The binder covers a stretch of an Actinomycetota nucleotidyltransferase domain-containing protein where helices, strands and loops meet. Aromatic and aliphatic side chains lie exposed there, bordered by aspartates, glutamates and arginines.

Target sequence: MNPQQVIARRRAEQAALIARAERFAQTLAGELGVDAVVVFGSVARGDFNDCSDIDVLVVAEHLPQRALDRFAVLGDPPDPVRPVAWTPAEWRHERRRANPIAVEALEHGVWLQGPPQALDVSPDG

Starting binder: SEVERVERLMERLMEVALANFDLIDEVERILEEEIAKLPPDDPDVIRLRRRLRWRISYLRKIKLKQ

Here is the predicted structure of the unmutated complex.
Amino acid sequence: MNPQQVIARRRAEQAALIARAERFAQTLAGELGVDAVVVFGSVARGDFNDCSDIDVLVVAEHLPQRALDRFAVLGDPPDPVRPVAWTPAEWRHERRRANPIAVEALEHGVWLQGPPQALDVSPDG
Amino acid sequence: SEVERVERLMERLMEVALANFDLIDEVERILEEEIAKLPPDDPDVIRLRRRLRWRISYLRKIKLKQ
């Protein structure tokens, strides 16, 4: 296998993992008001292995306030999809304090939906 | 059922770990031990393991909000 074939296989593997995140995202309930869905972590960076999770951040308007109540509204993600859900206000707050998830999403994220302009990715915004 | 008992235990221990992030690893260990007592090929047990992995991953990500 030559170097270009290795790169192409690697990109196809990444695309397959991203496609699994896309299928999960399509199951999200419309009443959640989903503004953005972004793959982050090793899959987004491209340094994944056979054991890697597919980390997904969902930014949605109508989430339960308690973090532990959010599992019920995100459905039943298949292995190895691992979603986490933030409200737009939480996204803005965590971005300002440089939460590693927000930094990763901005630097390497694969945005399946969004970011909408209302999420304001500007450092001043 | 035993699956239901472990699910209820998981709900309670997630509250404990949320209140004290130093306990996430201990909570994970306890729940893994309880699940290990159940038939590994039972679809309900497989689902329970998947739910545990997701919840622990989620708690570790919440910990990053500190």

The structures and every effect on binding described here come from computation, not experiment. The binder engages the target mainly through helix 3, where its W54 nestles among target F71, L74, P77, R82 and P83, while helix 1 covers target L68. Each design edits the incumbent, the best binder so far, and is compared with it.

## Design 1

Problem: What does R53V, in binder helix 3, do to predicted binding?

Solution: It is expected to hurt. The arginine forms a salt bridge with target D79, despite lying near the like-charged target R82. Valine only rests against R82, so losing the bridge probably costs more than removing the repulsion gains.

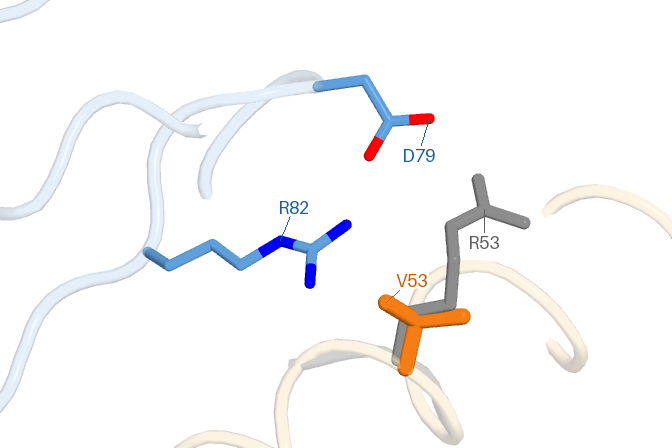
R53V beside target D79 and R82, with the old side chain gray, the new one orange and target residues blue. Each close-up shows one of several predicted models, with close polar atoms joined by dashes; a bond that most other predictions lack is treated as absent in the text.

## Design 2

Problem: How does R50I+R55W+S57Q, all in helix 3, fare?

Solution: It scores far below the incumbent, with no reliable bound structure. Before editing, binder R50 pairs with target D76, R55 lies against target F71, and S57 meets target R82. Lost charge or added bulk could be responsible, but the edits cannot be separated.

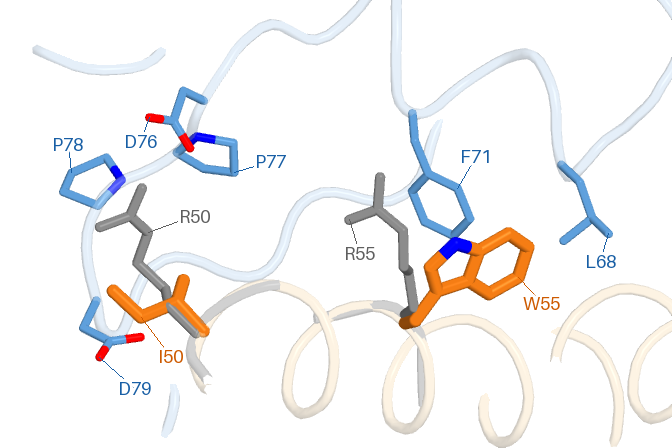
R50I and R55W overlaid on the earlier pose, near target F71, D76 and D79.

## Design 3

Problem: What follows from E15H+Q66K, in helix 1 and at the binder's tip?

Solution: Predicted binding weakens greatly, and the binder's placement becomes uncertain. Binder E15 pairs with target R66 and touches target L68, while binder Q66 makes a backbone hydrogen bond with target R97. Histidine lacks the negative charge for the pairing, though either edit may contribute.

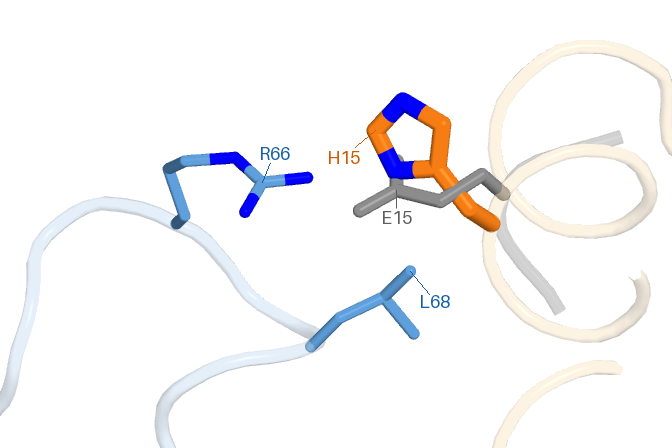
E15H overlaid on the earlier pose, near target R66 and L68.

## Design 4

Problem: How does L64M, late in helix 3, compare?

Solution: It is a poorer predicted binder. The backbone hydrogen bond with target N99 survives, but the side chain shifts from target I101 to P100. Branched leucine seems to suit this spot better than flexible methionine.

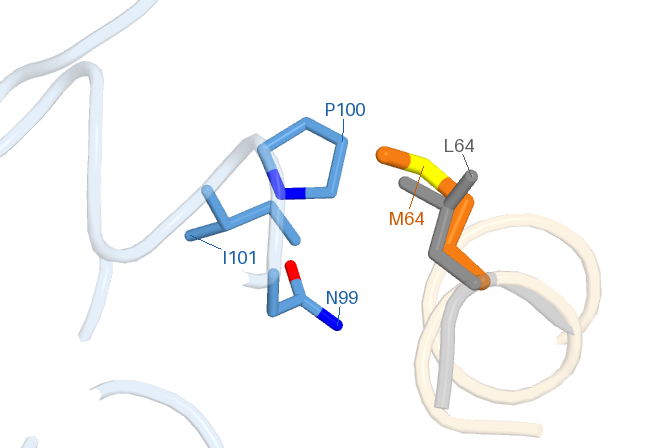
L64M with target N99, P100 and I101.

## Design 5

Problem: What does E15Y do on its own in helix 1?

Solution: It is expected to hurt badly, and no dependable complex emerges. Tyrosine replaces the glutamate's salt bridge to target R66 with a bulky, neutral ring. This single edit suggests that the glutamate helps hold the binder in place.

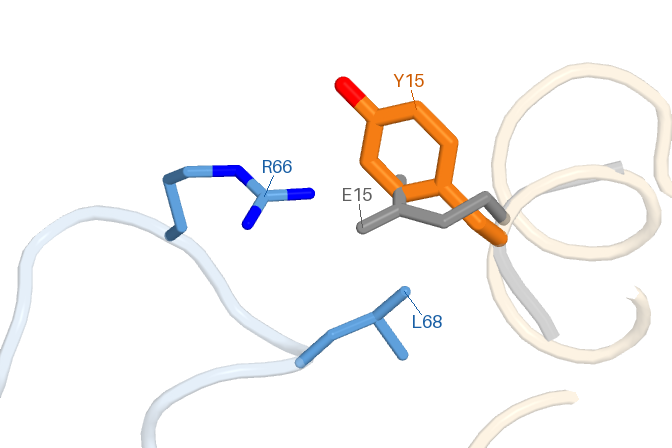
E15Y overlaid on the earlier pose, near target R66 and L68.

## Design 6

Problem: What is the effect of Y58V+K65M in helix 3?

Solution: The pair is predicted to strengthen binding and becomes the incumbent. Valine keeps the tyrosine's contact with target F71 and V84 but releases P83. Methionine keeps the lysine's contacts with target W86, E94 and R97, shedding both a salt bridge with target E90 and a like-charge encounter with target R70. Binder R53 also escapes its repulsion with target R82. Less charge conflict may help, but neither edit is isolated.

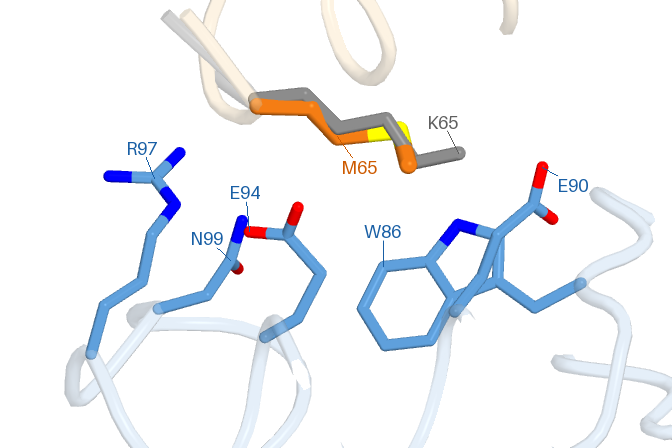
K65M with target W86, E90, E94 and R97.

## Design 7

Problem: Where does E15D+R50W+L64K, spanning helices 1 and 3, land?

Solution: It scores far below the incumbent, and its docking is unresolved. Aspartate may be too short to reach target R66, tryptophan cannot form a salt bridge with target D76, and lysine brings charge to the leucine's place beside target I101. Any of these could matter.

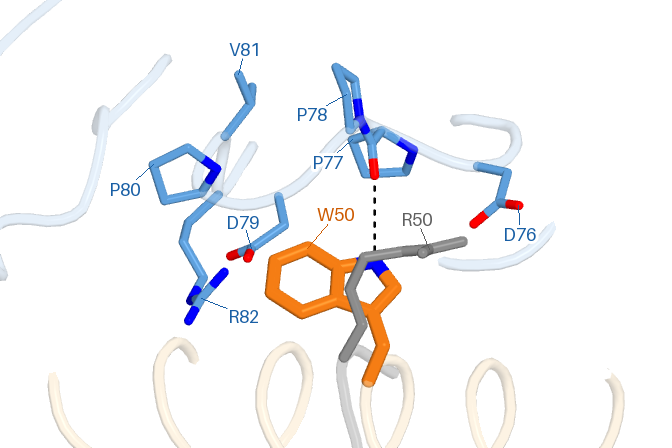
R50W with target D76, P77, P78 and D79.

## Design 8

Problem: What happens with R55H+L59Q, one turn apart in helix 3?

Solution: This is a much poorer predicted binder, without a trustworthy placement. Binder R55 lies against target F71, whereas L59 merely grazes target L68. The leucine might support the binder's own fold, but the contacts do not explain so large a loss.

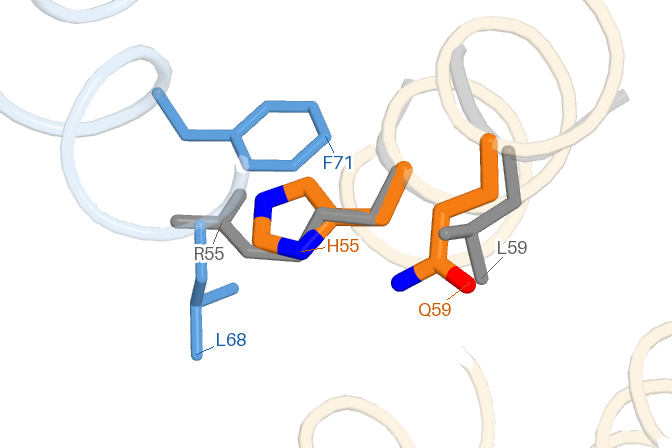
R55H and L59Q with target L68 and F71.

## Design 9

Problem: How does helix 3 respond to R47M+R53L+K61R?

Solution: The edits are predicted to weaken binding sharply, leaving the complex ill defined. Binder R47 has no lasting target contact and R53 only brushes target R82. Binder K61, however, threads past target F40, V84 and I101 to pair with target D55. Arginine's broader head may fit poorly there, though the other edits remain suspects.

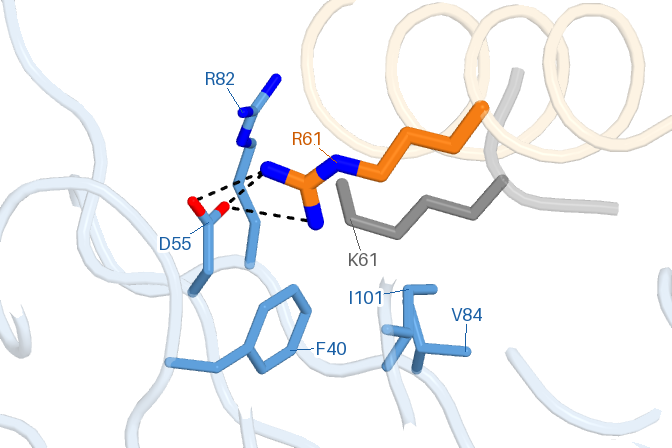
K61R with target F40, D55, V84 and I101.

## Design 10

Problem: What about R55H+Q66N, in helix 3 and at the tip?

Solution: It scores below the incumbent. Histidine still meets target F71, but asparagine loses the backbone hydrogen bond with target R97. Binder L64 leaves target I101, and a new salt bridge from binder R51 to target D76 does not make up the difference. Since R55H permits a defined complex here, design 8's collapse probably involves L59Q.

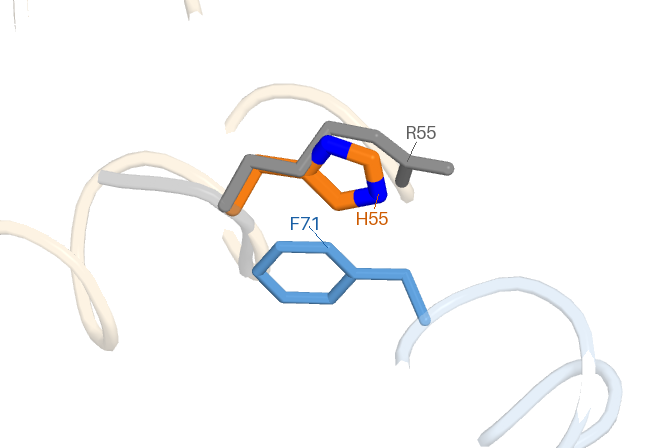
R55H beside target F71.

## Design 11

Problem: What do the aromatic rings of L18F+R55Y+V58Y bring to helices 1 and 3?

Solution: Together they are expected to hurt. Binder F18 spreads from target L68 onto R66 and A67, and Y55 stays against target F71. Binder Y58 regains target P83 and hydrogen-bonds to the backbone of target A67. Yet binder M14 loses target L68, and binder R53 again approaches target R82. Broader coverage need not mean a better fit.

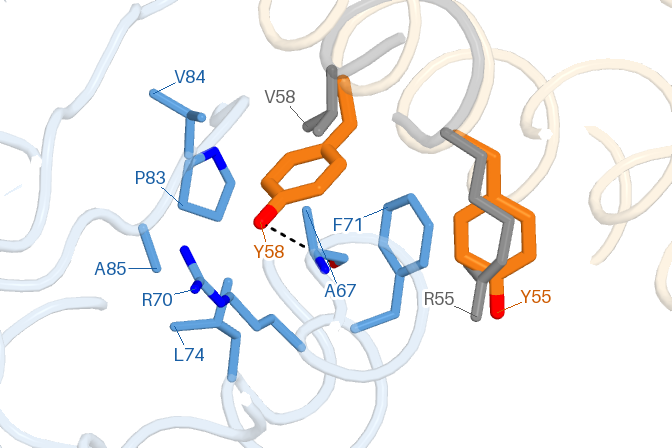
V58Y and R55Y with target A67, F71, P83 and V84.

## Design 12

Problem: What does R50N do alone in helix 3?

Solution: Predicted binding is essentially unchanged, so the incumbent stays. Asparagine gives up the salt bridge with target D76 and the contact with P78, keeps its hold on D79 and the P77 backbone, and adds a hydrogen bond to target R82. Binder L64 loses target I101. The gains and losses appear to cancel.

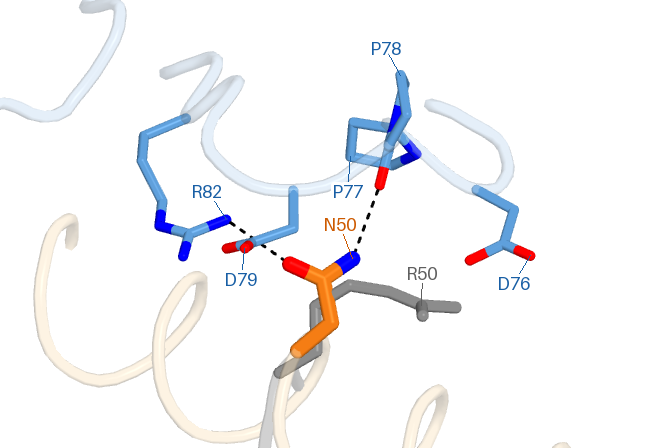
R50N with target D76, P77, D79 and R82.

## Design 13

Problem: How does R50N+R53F+R55E, again in helix 3, turn out?

Solution: It is a far poorer predicted binder, with no settled binding mode. R50N alone is neutral, which points toward the other edits. They strip positive charge from a helix facing the target's acidic D76 and D79 loop, and put a carboxylate where arginine meets target F71.

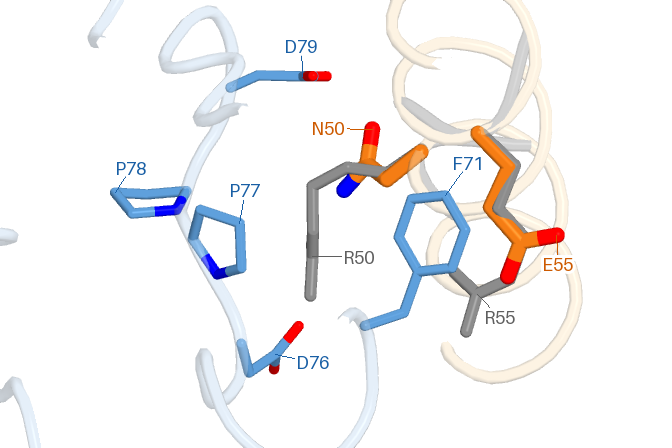
R50N and R55E overlaid on the earlier pose, near target F71, D76 and D79.

## Design 14

Problem: What comes of I62L, an exchange of isomers in helix 3?

Solution: It is expected to help and is carried forward. The incumbent's isoleucine only skims target A67, whereas leucine sits firmly against it. Branching farther from the backbone probably brings the methyl groups closer to this small hydrophobic partner.

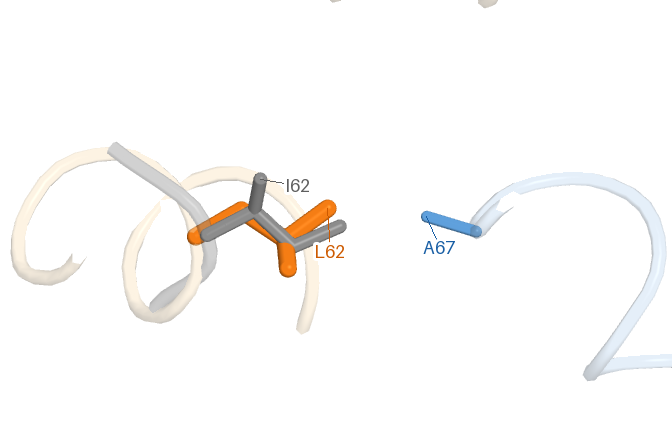
I62L beside target A67.

## Design 15

Problem: How does L18K+R50N+L52T, across helices 1 and 3, compare?

Solution: It scores above the incumbent and replaces it. Binder K18 retains the leucine's contact with target L68, presumably through its hydrocarbon stem, although binder M14 loses that contact. Binder N50 trades the target D76 salt bridge for hydrogen bonds to target R82 and the P77 backbone. Position 52 stays clear of the target. R50N is neutral in design 12, so the other edits may contribute, but the contacts do not show how.

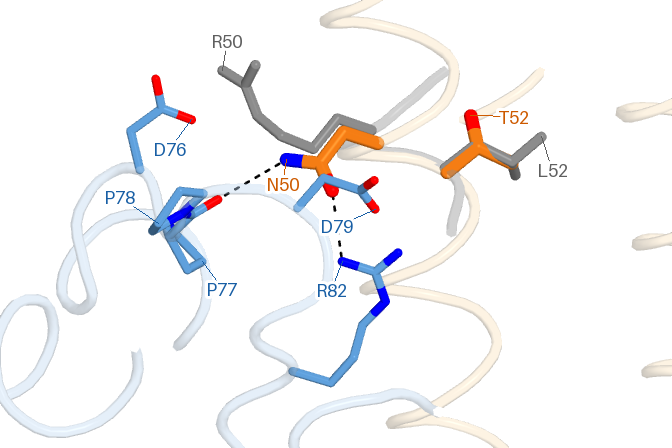
R50N and L52T with target D76, P77, D79 and R82.

## Design 16

Problem: What does E26R+R53K, in helices 2 and 3, change?

Solution: It scores about level with the incumbent and is not kept. Position 26 has no persistent target contact with either charge. At position 53, lysine stays positive and, like arginine, only brushes target R82.

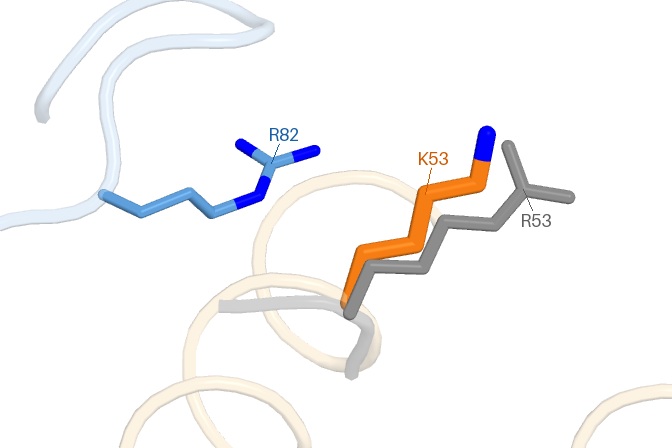
R53K beside target R82.

## Design 17

Problem: What results from N50R+V58Y+M65F in helix 3?

Solution: The combination is predicted to weaken binding greatly. Binder R50 restores the salt bridge with target D76, and Y58 adds a hydrogen bond to the backbone of target A85. But binder F65 leaves target W86 and E94 for N99 and I101. Binder L64 loses its backbone hydrogen bonds with target R97 and N99, and S57 leaves target R82. The larger rings may dislodge the helix end.

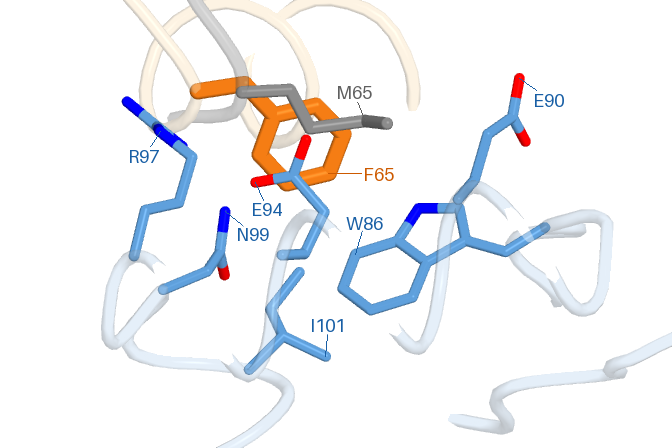
M65F with target W86, E94, N99 and I101.

## Design 18

Problem: What does R53K do by itself in helix 3?

Solution: It makes no appreciable difference to predicted binding, and the incumbent stands. Both side chains are long and positive, and both make only glancing contact with target R82, so they seem interchangeable here.

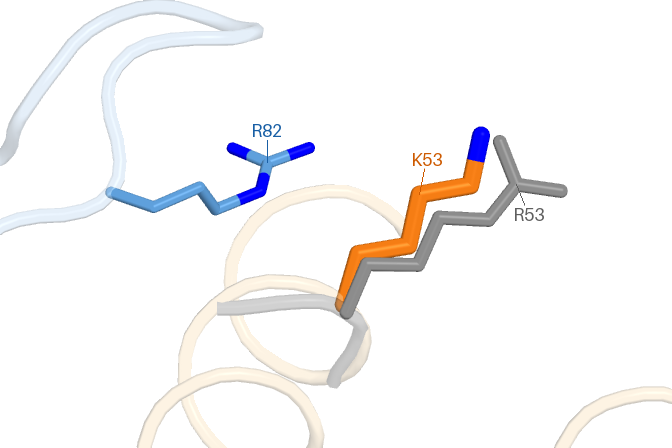
R53K next to target R82.

## What the target wants

The best design is design 15, which carries L18K+R50N+L52T+Y58V+I62L+K65M. It is a far better predicted binder than the start, with a confidently modelled interface.

Final binder: SEVERVERLMERLMEVAKANFDLIDEVERILEEEIAKLPPDDPDVIRLRNRTRWRISVLRKLKLMQ

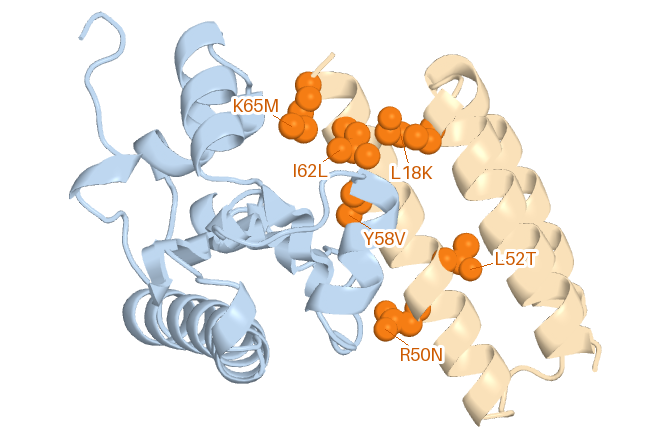
The final complex, with the target pale blue, the binder pale orange and side chains that differ from the start as orange spheres.

The predictions favor a helix that lays modest hydrophobic side chains along the target: valine at 58 against F71 and V84, leucine at 62 against A67, leucine at 64 against I101, and methionine at 65 against W86 and E94. Of these, only the leucines are supported by single edits. Binder W54 makes extensive contact around target F71 and P83, but its importance is untested.

Around this core, the predictions favor glutamate at 15 for target R66, and every preferred design keeps K61 for target D55, R55 against target F71 and Q66 beside target R97. Position 53 accepts arginine or lysine. Position 50 accepts arginine or asparagine facing the acidic loop, and in the final design binder R47 takes up the salt bridge with target D76.

The changes to avoid, by these predictions, are tyrosine at 15, valine at 53 and methionine at 64. Evidence from combined edits also argues against other replacements of E15, glutamine at 59, and aromatic bulk at 58 and 65.